Side-chain replacements in a nanobody modelled against a carboxymuconolactone decarboxylase-like protein

The target was a carboxymuconolactone decarboxylase-like domain-containing protein from Actinomycetota.

Target sequence: MDSERRERGLRVLGEVYAADLGITGDKDPYQEITVDHLFADVWTRPGLSIAERRMLVIGVVAALGRADLAELQFSSALARNELTPEQVDEIVVHLTHYVGWPQGSAINDAAQRAIAGHRGDG

Starting nanobody, numbered sequentially along the chain: QVQLVETGGGLVQPGGSLRLSCTASGFTFSGAELTWYRQAPGKQRELVAVILTFLNLSNYTDSVRGRFTISRDNTKNMVYLQMNSLKPEDTAVYYCNVYLRKSWGQGTQVTVSS

In silico complex, binder last:
């Protein structure tokens, strides 16, 4: 049972971030709960899709001023075809009016880097 | 465009240690997955170690588990691969790459001479 939960958590984590995480060793309790609960049990709940849940996370990290984490979310969403570059631009426009222009500018820079990386243009 | 530079390779005797570094040019490492790969002559590139930096989660291919340690230093925008108890079979060019990047750096040569 714990093995199945761990495997599910790692699979879903990899899906969410479009990453090749094939395994994990034992981790500290925070990391264990993150894999075994957040990704195994929360991200898998049927009431919202991965894409819908990601949109919530994007809003949170934008409000916290974490442009580095926003870039990760945009890159993952683009790689999974959850969002188009045009939709990423729309998200930035929308969120700027809630988090303010200084944070919106940083989030826009992150979005443009993610779009460039997705297209392979650099 | 993201450029990744690998450093720290060299010639070392069996049982020795090296620390490889991966430095990004033109961006700050975000909380992305970073992976070390290696390619021995005549072989395909293979995964060595991975770190998901925002969770500090790491993993290793079986042949290096217990000997190699991947780590990060966010203040220096660097990721490291500490390689201990090196064996001749670890001889390869080592590359780092980030999450879904399509291009590769020059790599850094590690040679473990028996």
């Amino acid at each position: 049972m714990d093995s199945e939960r761990r495997e599910r958590g790692l699979r879903v984590l990899g899906e969410v971030y479009a990453a090749d995480l094939g395994i994990t060793g034992d981790k500290d309790p925070y990391q264990e709960i993150t894999v075994d609960h957040l990704f195994a049990d929360v991200w898998t709940r049927p009431g919202l899709s991965i894409a819908e849940r990601r949109m919530l996370v994007i809003g949170v990290v934008a409000a916290l001023g974490r442009a580095d984490l926003a870039e990760l979310q945009f890159s993952s969403a683009l790689a999974r075809n959850e969002l188009t570059p045009e939709q990423v631009d729309e998200i930035v426009v929308h969120l700027t009016h809630y988090v303010g222009w200084p944070q919106g500018s940083a989030i826009n820079d992150a979005a443009q880097r993610a779009i460039a990386g997705h297209r392979g243009d650099g | 465009q993201v450029q990744l530079v690998e450093t720290g390779g060299g010639l070392v005797q069996p049982g020795g240690s090296l620390r490889l570094s991966c430095t990004a040019s033109g961006f700050t490492f975000s909380g992305a997955e970073l992976t070390w790969y290696r390619q021995a002559p005549g072989k395909q590139r293979e995964l060595v170690a991975v770190i998901l930096t925002f969770l500090n989660l790491s993993n290793y291919t079986d042949s290096v588990r217990g000997r190699f340690t991947i780590s990060r230093d966010n203040t220096k925008n660097m990721v490291y691969l500490q390689m201990n108890s090196l064996k001749p079979e670890d001889t390869a060019v080592y590359y780092c790459n980030v999450y879904l990047r399509k291009s590769w750096g020059q790599g850094t040569q590690v040679t473990v001479s028996s």

All structures and outcomes here came from computation, and no affinity was measured.

Step 1 introduced S58D and N59D into CDR2 of the starting nanobody, the initial parent. S58 had grazed target G25 and K27, while N59 lay against target I23 and T24. Computed binding went down, and the parent was kept. The variant had no reliable pose. Adjacent carboxylates may have been costly to bury against this loop, though neither replacement was tested alone.

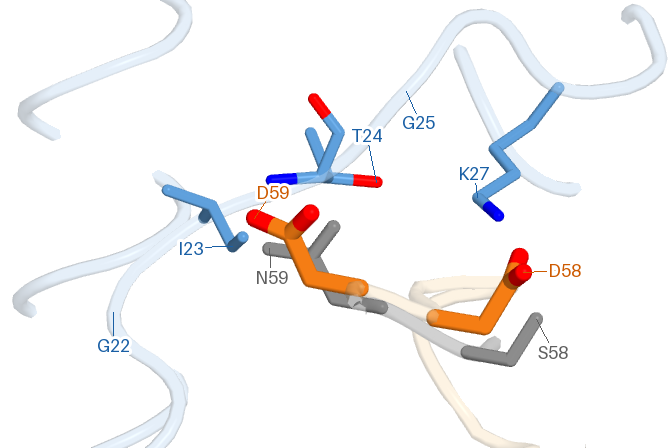
S58D and N59D are overlaid on the parent's pose near target I23, T24, G25 and K27, with old side chains gray, new ones orange and target residues blue. Each close-up shows one of several predicted models, with close polar atoms joined by dashes; the text follows the consensus of the predictions, so the two can differ.

Step 2 paired E33D in CDR1 with Y99Q in CDR3. E33 had only brushed target A19, D20 and L21, and Y99 rested on target A18 and A19. The pair was predicted to be tolerated without benefit and was not retained. The pose shifted: Q99 met target L72, D33 grazed it, binder F54 left it, and binder L100 settled on target A18. Contacts seemed to have been traded evenly.

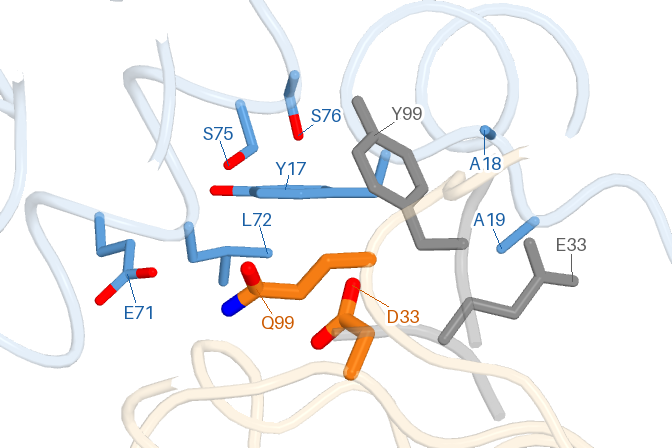
E33D and Y99Q are shown with target A18, A19 and L72.

In step 3, L55N replaced a CDR2 leucine that packed against target L13 and T34 and shared a backbone hydrogen bond with target Q31. The variant was inferior by the score and was dropped. It could not be placed with confidence. Asparagine is similar in size but polar, suggesting that this patch favored a hydrocarbon side chain.

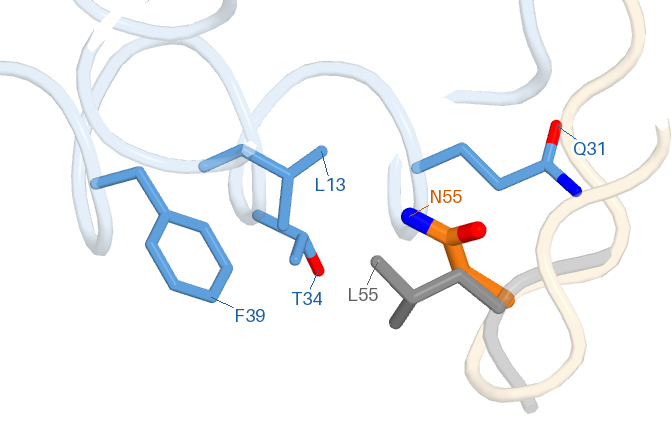
L55N is overlaid on the parent's pose beside target L13, Q31 and T34.

Step 4 made L100N in CDR3, where the leucine had scarcely reached target A18 and A79. A large predicted gain made this variant the parent. N100 hydrogen-bonded to the backbone of target A18. Binder Y99 left that residue and bonded to the backbone of target D68, binder G31 also gained a backbone hydrogen bond with D68, and binder L52 met target Y17. The amide probably gave the loop a polar anchor that leucine could not supply.

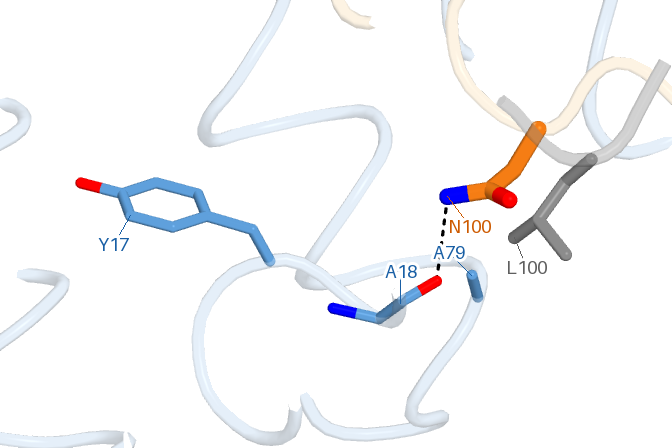
L100N is shown with target Y17, A18 and A79.

Step 5 combined L57M in CDR2 with Y99N. L57 had contacted target I23 and Q31, while Y99, besides its bond to D68, lay along target E71, L72 and S75. Computed binding went up, and both replacements were carried forward. M57 extended its reach to target L13 and V35, N99 kept L72 and S75, and binder F27 met E71, although the bonds from binder positions 31 and 99 to D68 disappeared. Broader nonpolar packing may have helped, but the individual effects were not separated.

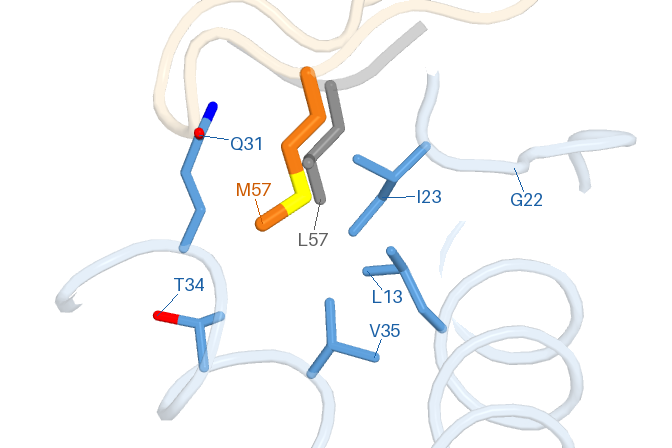
L57M is shown among target L13, I23, Q31 and V35.

L55T and R101Q formed step 6. L55 had rested on target T34, and R101 in CDR3 lay against target G117 while hydrogen-bonding to the backbones of target R113 and G122. Computed binding fell sharply, so the parent stood. T55 had a backbone hydrogen bond with target Q31 but lost the packing, and Q101 kept only the G117 contact. Either shortened side chain could have been responsible, and new contacts from binder Q1 and G31 did not compensate.

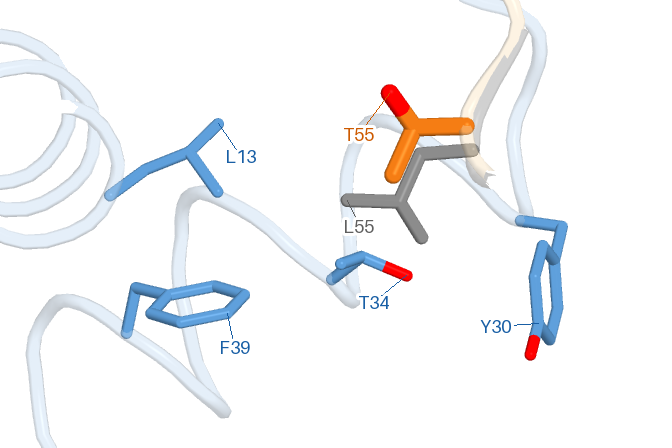
L55T is shown with target L13, Y30, T34 and F39.

Step 7 tested S58T at a serine that skimmed target G22, I23 and T24. Computed binding was essentially unchanged, and serine stayed. T58 only grazed target I23 and G25, so its extra methyl group apparently found little to pack against.

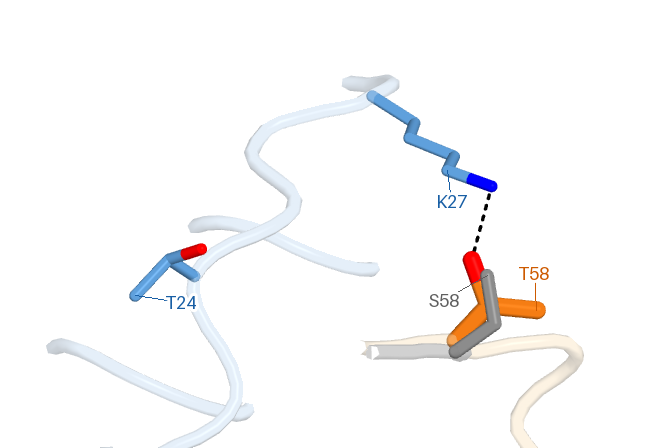
S58T is shown near target T24 and K27.

Step 8 joined L55E with K102Q. L55 had packed against target T34, while K102 in CDR3 lay on target H118, bonded to its backbone and paired main chains with target G117. The result was a large predicted loss, and both were discarded. No dependable pose emerged. A charge on the leucine's patch was a plausible cause, as was removal of the lysine.

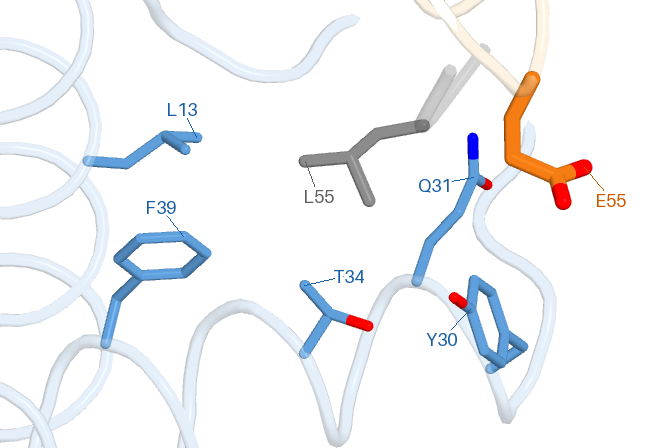
L55E is overlaid on the parent's pose near target L13, Q31 and T34.

Step 9 comprised N56W, M57Y and N99D. N56 had shared a backbone hydrogen bond with target Q31, M57 contacted target L13, I23, Q31 and V35, and N99 lay on target L72 and S75. The variant was far inferior by the score and was set aside. W56 kept its bond and reached target Y30, but Y57 sat against target L10, L13 and K27, away from I23 and V35. D99 came close to the like charge of target E71. Repulsion and displaced packing may both have contributed.

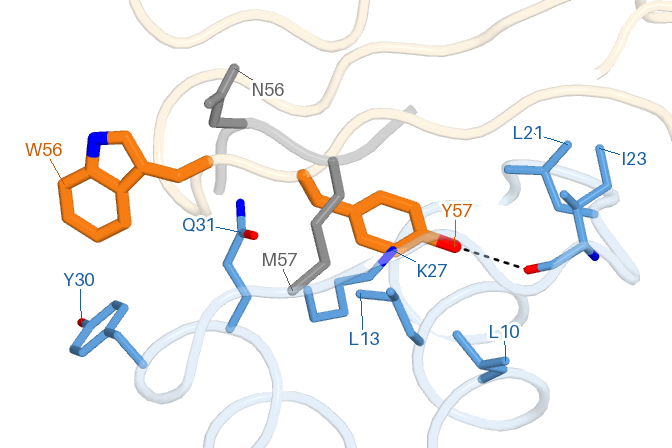
N56W and M57Y are shown with target L10, L13, K27, Y30 and Q31.

In step 10, S30K replaced a CDR1 serine hydrogen-bonded to target D68, and M57K replaced the methionine nestled among target L13, I23, Q31 and V35. The pair was predicted to be severely damaging and was not adopted. Its pose was uncertain. Lysine might have complemented D68, but at position 57 it would have brought a charge into largely nonpolar surroundings.

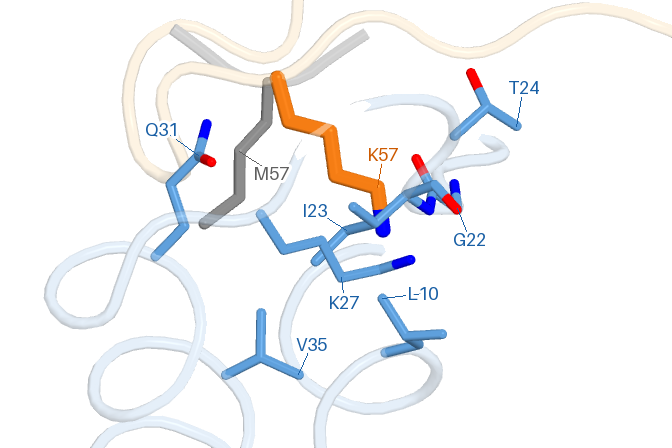
M57K is overlaid on the parent's pose near target I23, Q31 and V35.

Step 11 brought together G31R, L55A and N99D. G31 in CDR1 had lightly touched target D68, L69 and L72, L55 contacted target T34, and N99 contacted target L72 and S75. Computed binding dropped steeply, leaving the parent in place. No trustworthy pose was obtained. Crowding at position 31, lost packing at 55 and an acid near target E71 were all possible explanations.

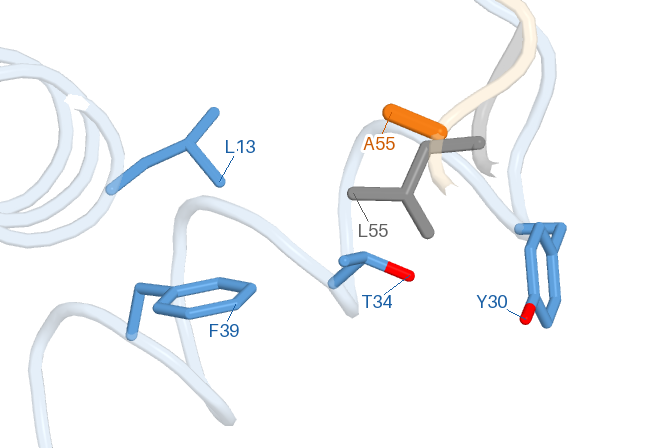
L55A is overlaid on the parent's pose beside target L13, T34 and F39.

Step 12 introduced T28S, E33L and T53V. Neither threonine had a stable contact with the target, and E33 only skirted target Y17, A18, A19 and L72. The combination was predicted to be advantageous and became the parent. L33 packed against A19, while S28 and V53 still made no lasting contact. Exchanging a charge for a hydrocarbon plausibly suited this nonpolar surface, although indirect effects of the other replacements could not be excluded.

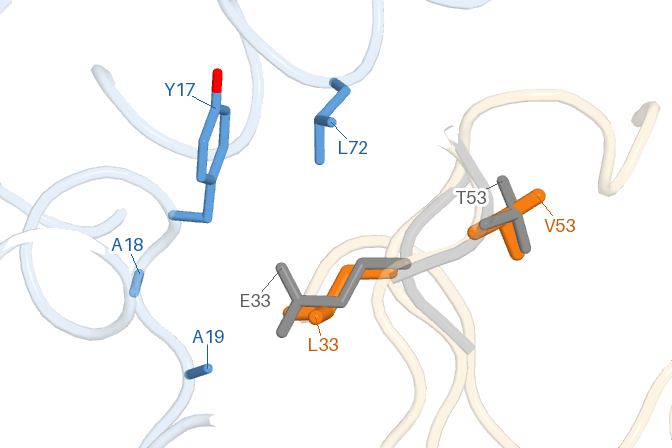
E33L and T53V are shown with target Y17, A18, A19 and L72.

Step 13 made N100D at the asparagine bonded to the backbone of target A18. Computed binding went down, and asparagine was retained. D100 lost the bond and merely brushed target A79 and G117, while CDR2 contacts rearranged. Aspartate has nearly the same shape but cannot donate a hydrogen bond to a backbone carbonyl, which supported a donor role for N100.

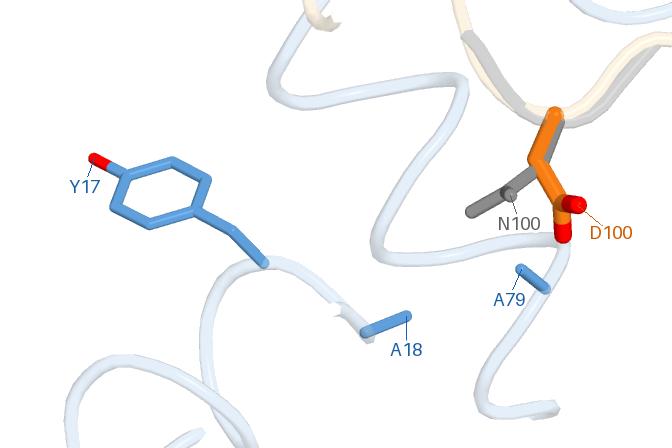
N100D is shown with target Y17, A18 and A79.

In step 14, L33F enlarged the side chain resting on target A19. This gave a predicted loss, and leucine remained. F33 kept A19 and added target I23, which binder L52 also reached. The contacts did not explain the decline, though the rigid ring may have fitted less comfortably.

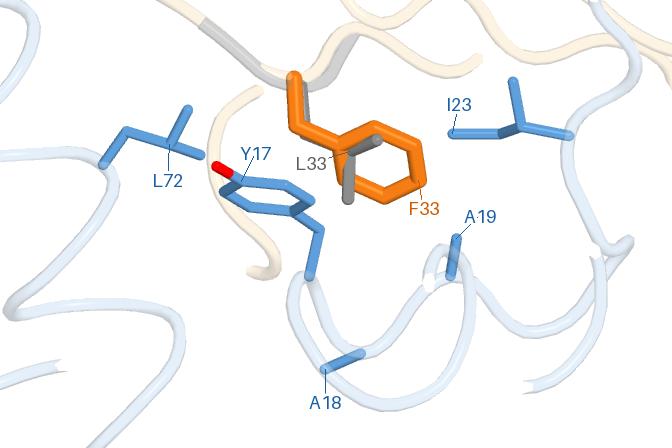
L33F is shown with target A18, A19, I23 and L72.

Step 15 paired F27L with M57L. F27 in CDR1 had lain against target E71, and M57 in this parent spanned target L13, I23, T24, D26, Q31 and V35. The variant was level with the parent by the score and was not carried forward. L27 kept E71, L57 contacted target I23, T24 and G25, and binder N99 left target L72. Methionine's wider reach thus appeared dispensable in this combination, which tempered the explanation offered for step 5.

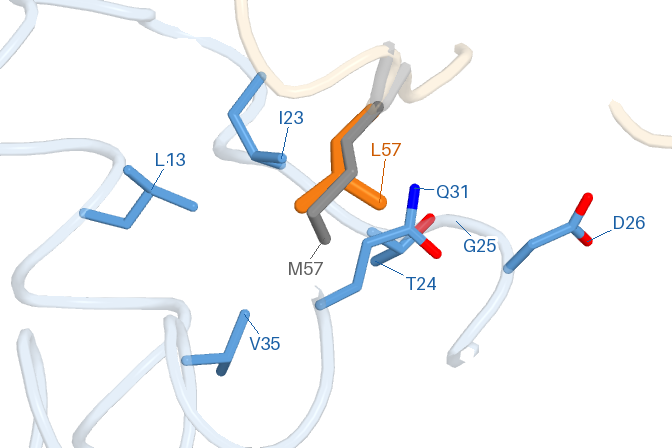
M57L is shown among target L13, I23, T24, G25 and V35.

Step 16 combined L52G in CDR2 with K102R. L52 had packed against target L13 and Y17, and K102 engaged target G117 and H118. The pair was predicted to be damaging, so the parent was kept. R102 reproduced the lysine's contacts, whereas G52 only grazed target L21 and binder F54 lost target L72. Removal of the leucine's packing was the likelier cause, although it was not isolated.

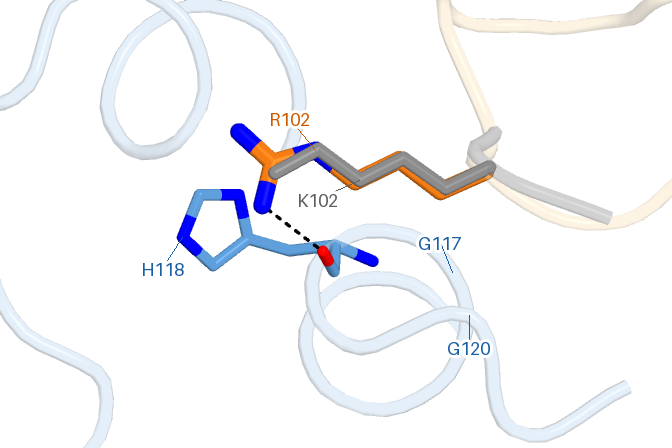
K102R is shown with target G117, H118 and G120.

Step 17 consisted of L33Y, V50I and N99Y. L33 had contacted target A19, V50 in CDR2 lay on target L21 and I23, and N99 on target L72 and S75. The variant was markedly inferior by the score and was not retained. Y33 bonded to the backbones of target Y17 and A18 and packed against Y17, A19 and L72. Y99 kept the asparagine's partners, and I50 kept only L21. Binder S28 gained bonds to target E71, but binder F27, L52 and F54 lost target E71, Y17 and L69, respectively. The added bulk may have displaced established packing.

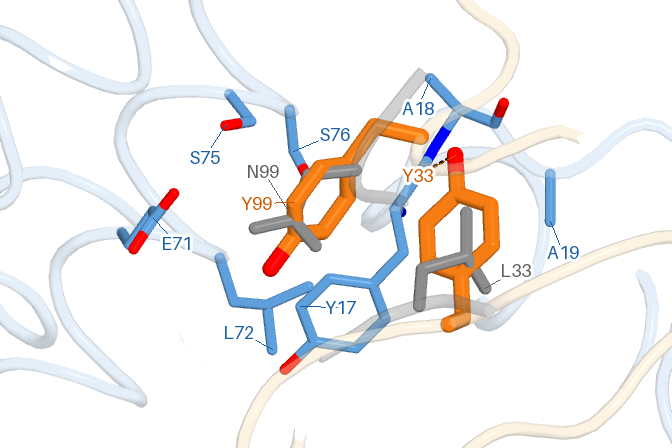
L33Y and N99Y are shown with target Y17, A18, A19, L72 and S75.

The best design overall came from step 12 and carried T28S, E33L, T53V, L57M, Y99N and L100N. It was far superior to the start by the score, and its interface was predicted with confidence.

Final nanobody: QVQLVETGGGLVQPGGSLRLSCTASGFSFSGALLTWYRQAPGKQRELVAVILVFLNMSNYTDSVRGRFTISRDNTKNMVYLQMNSLKPEDTAVYYCNVNNRKSWGQGTQVTVSS

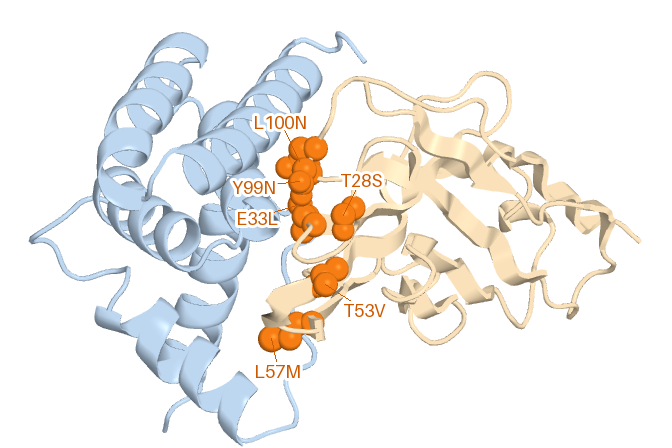
The whole final complex is shown with the target pale blue, the binder pale orange and side chains differing from the start as orange spheres.

The predictions favored a nonpolar CDR2 surface: binder V50 on target L21 and I23, L52 on target L13 and Y17, F54 on target Y17, L69 and L72, L55 on target L13 and T34, and methionine or leucine at 57 beside target I23. The clearest polar preference was asparagine at binder position 100, bonding to the backbone of target A18. Binder S30 added a bond to target D68, and the long, basic R101 and K102 bonded to the target's C-terminal backbone. Leucine at binder position 33 and a small neutral residue at 99 belonged to favored combinations.

Single replacements argued against asparagine at binder position 55, aspartate at 100 and phenylalanine at 33. Combined replacements argued less directly against shrinking 52, 55 or 101, placing charges at 55 or 57 to 59, and bringing an acid at 99 close to target E71.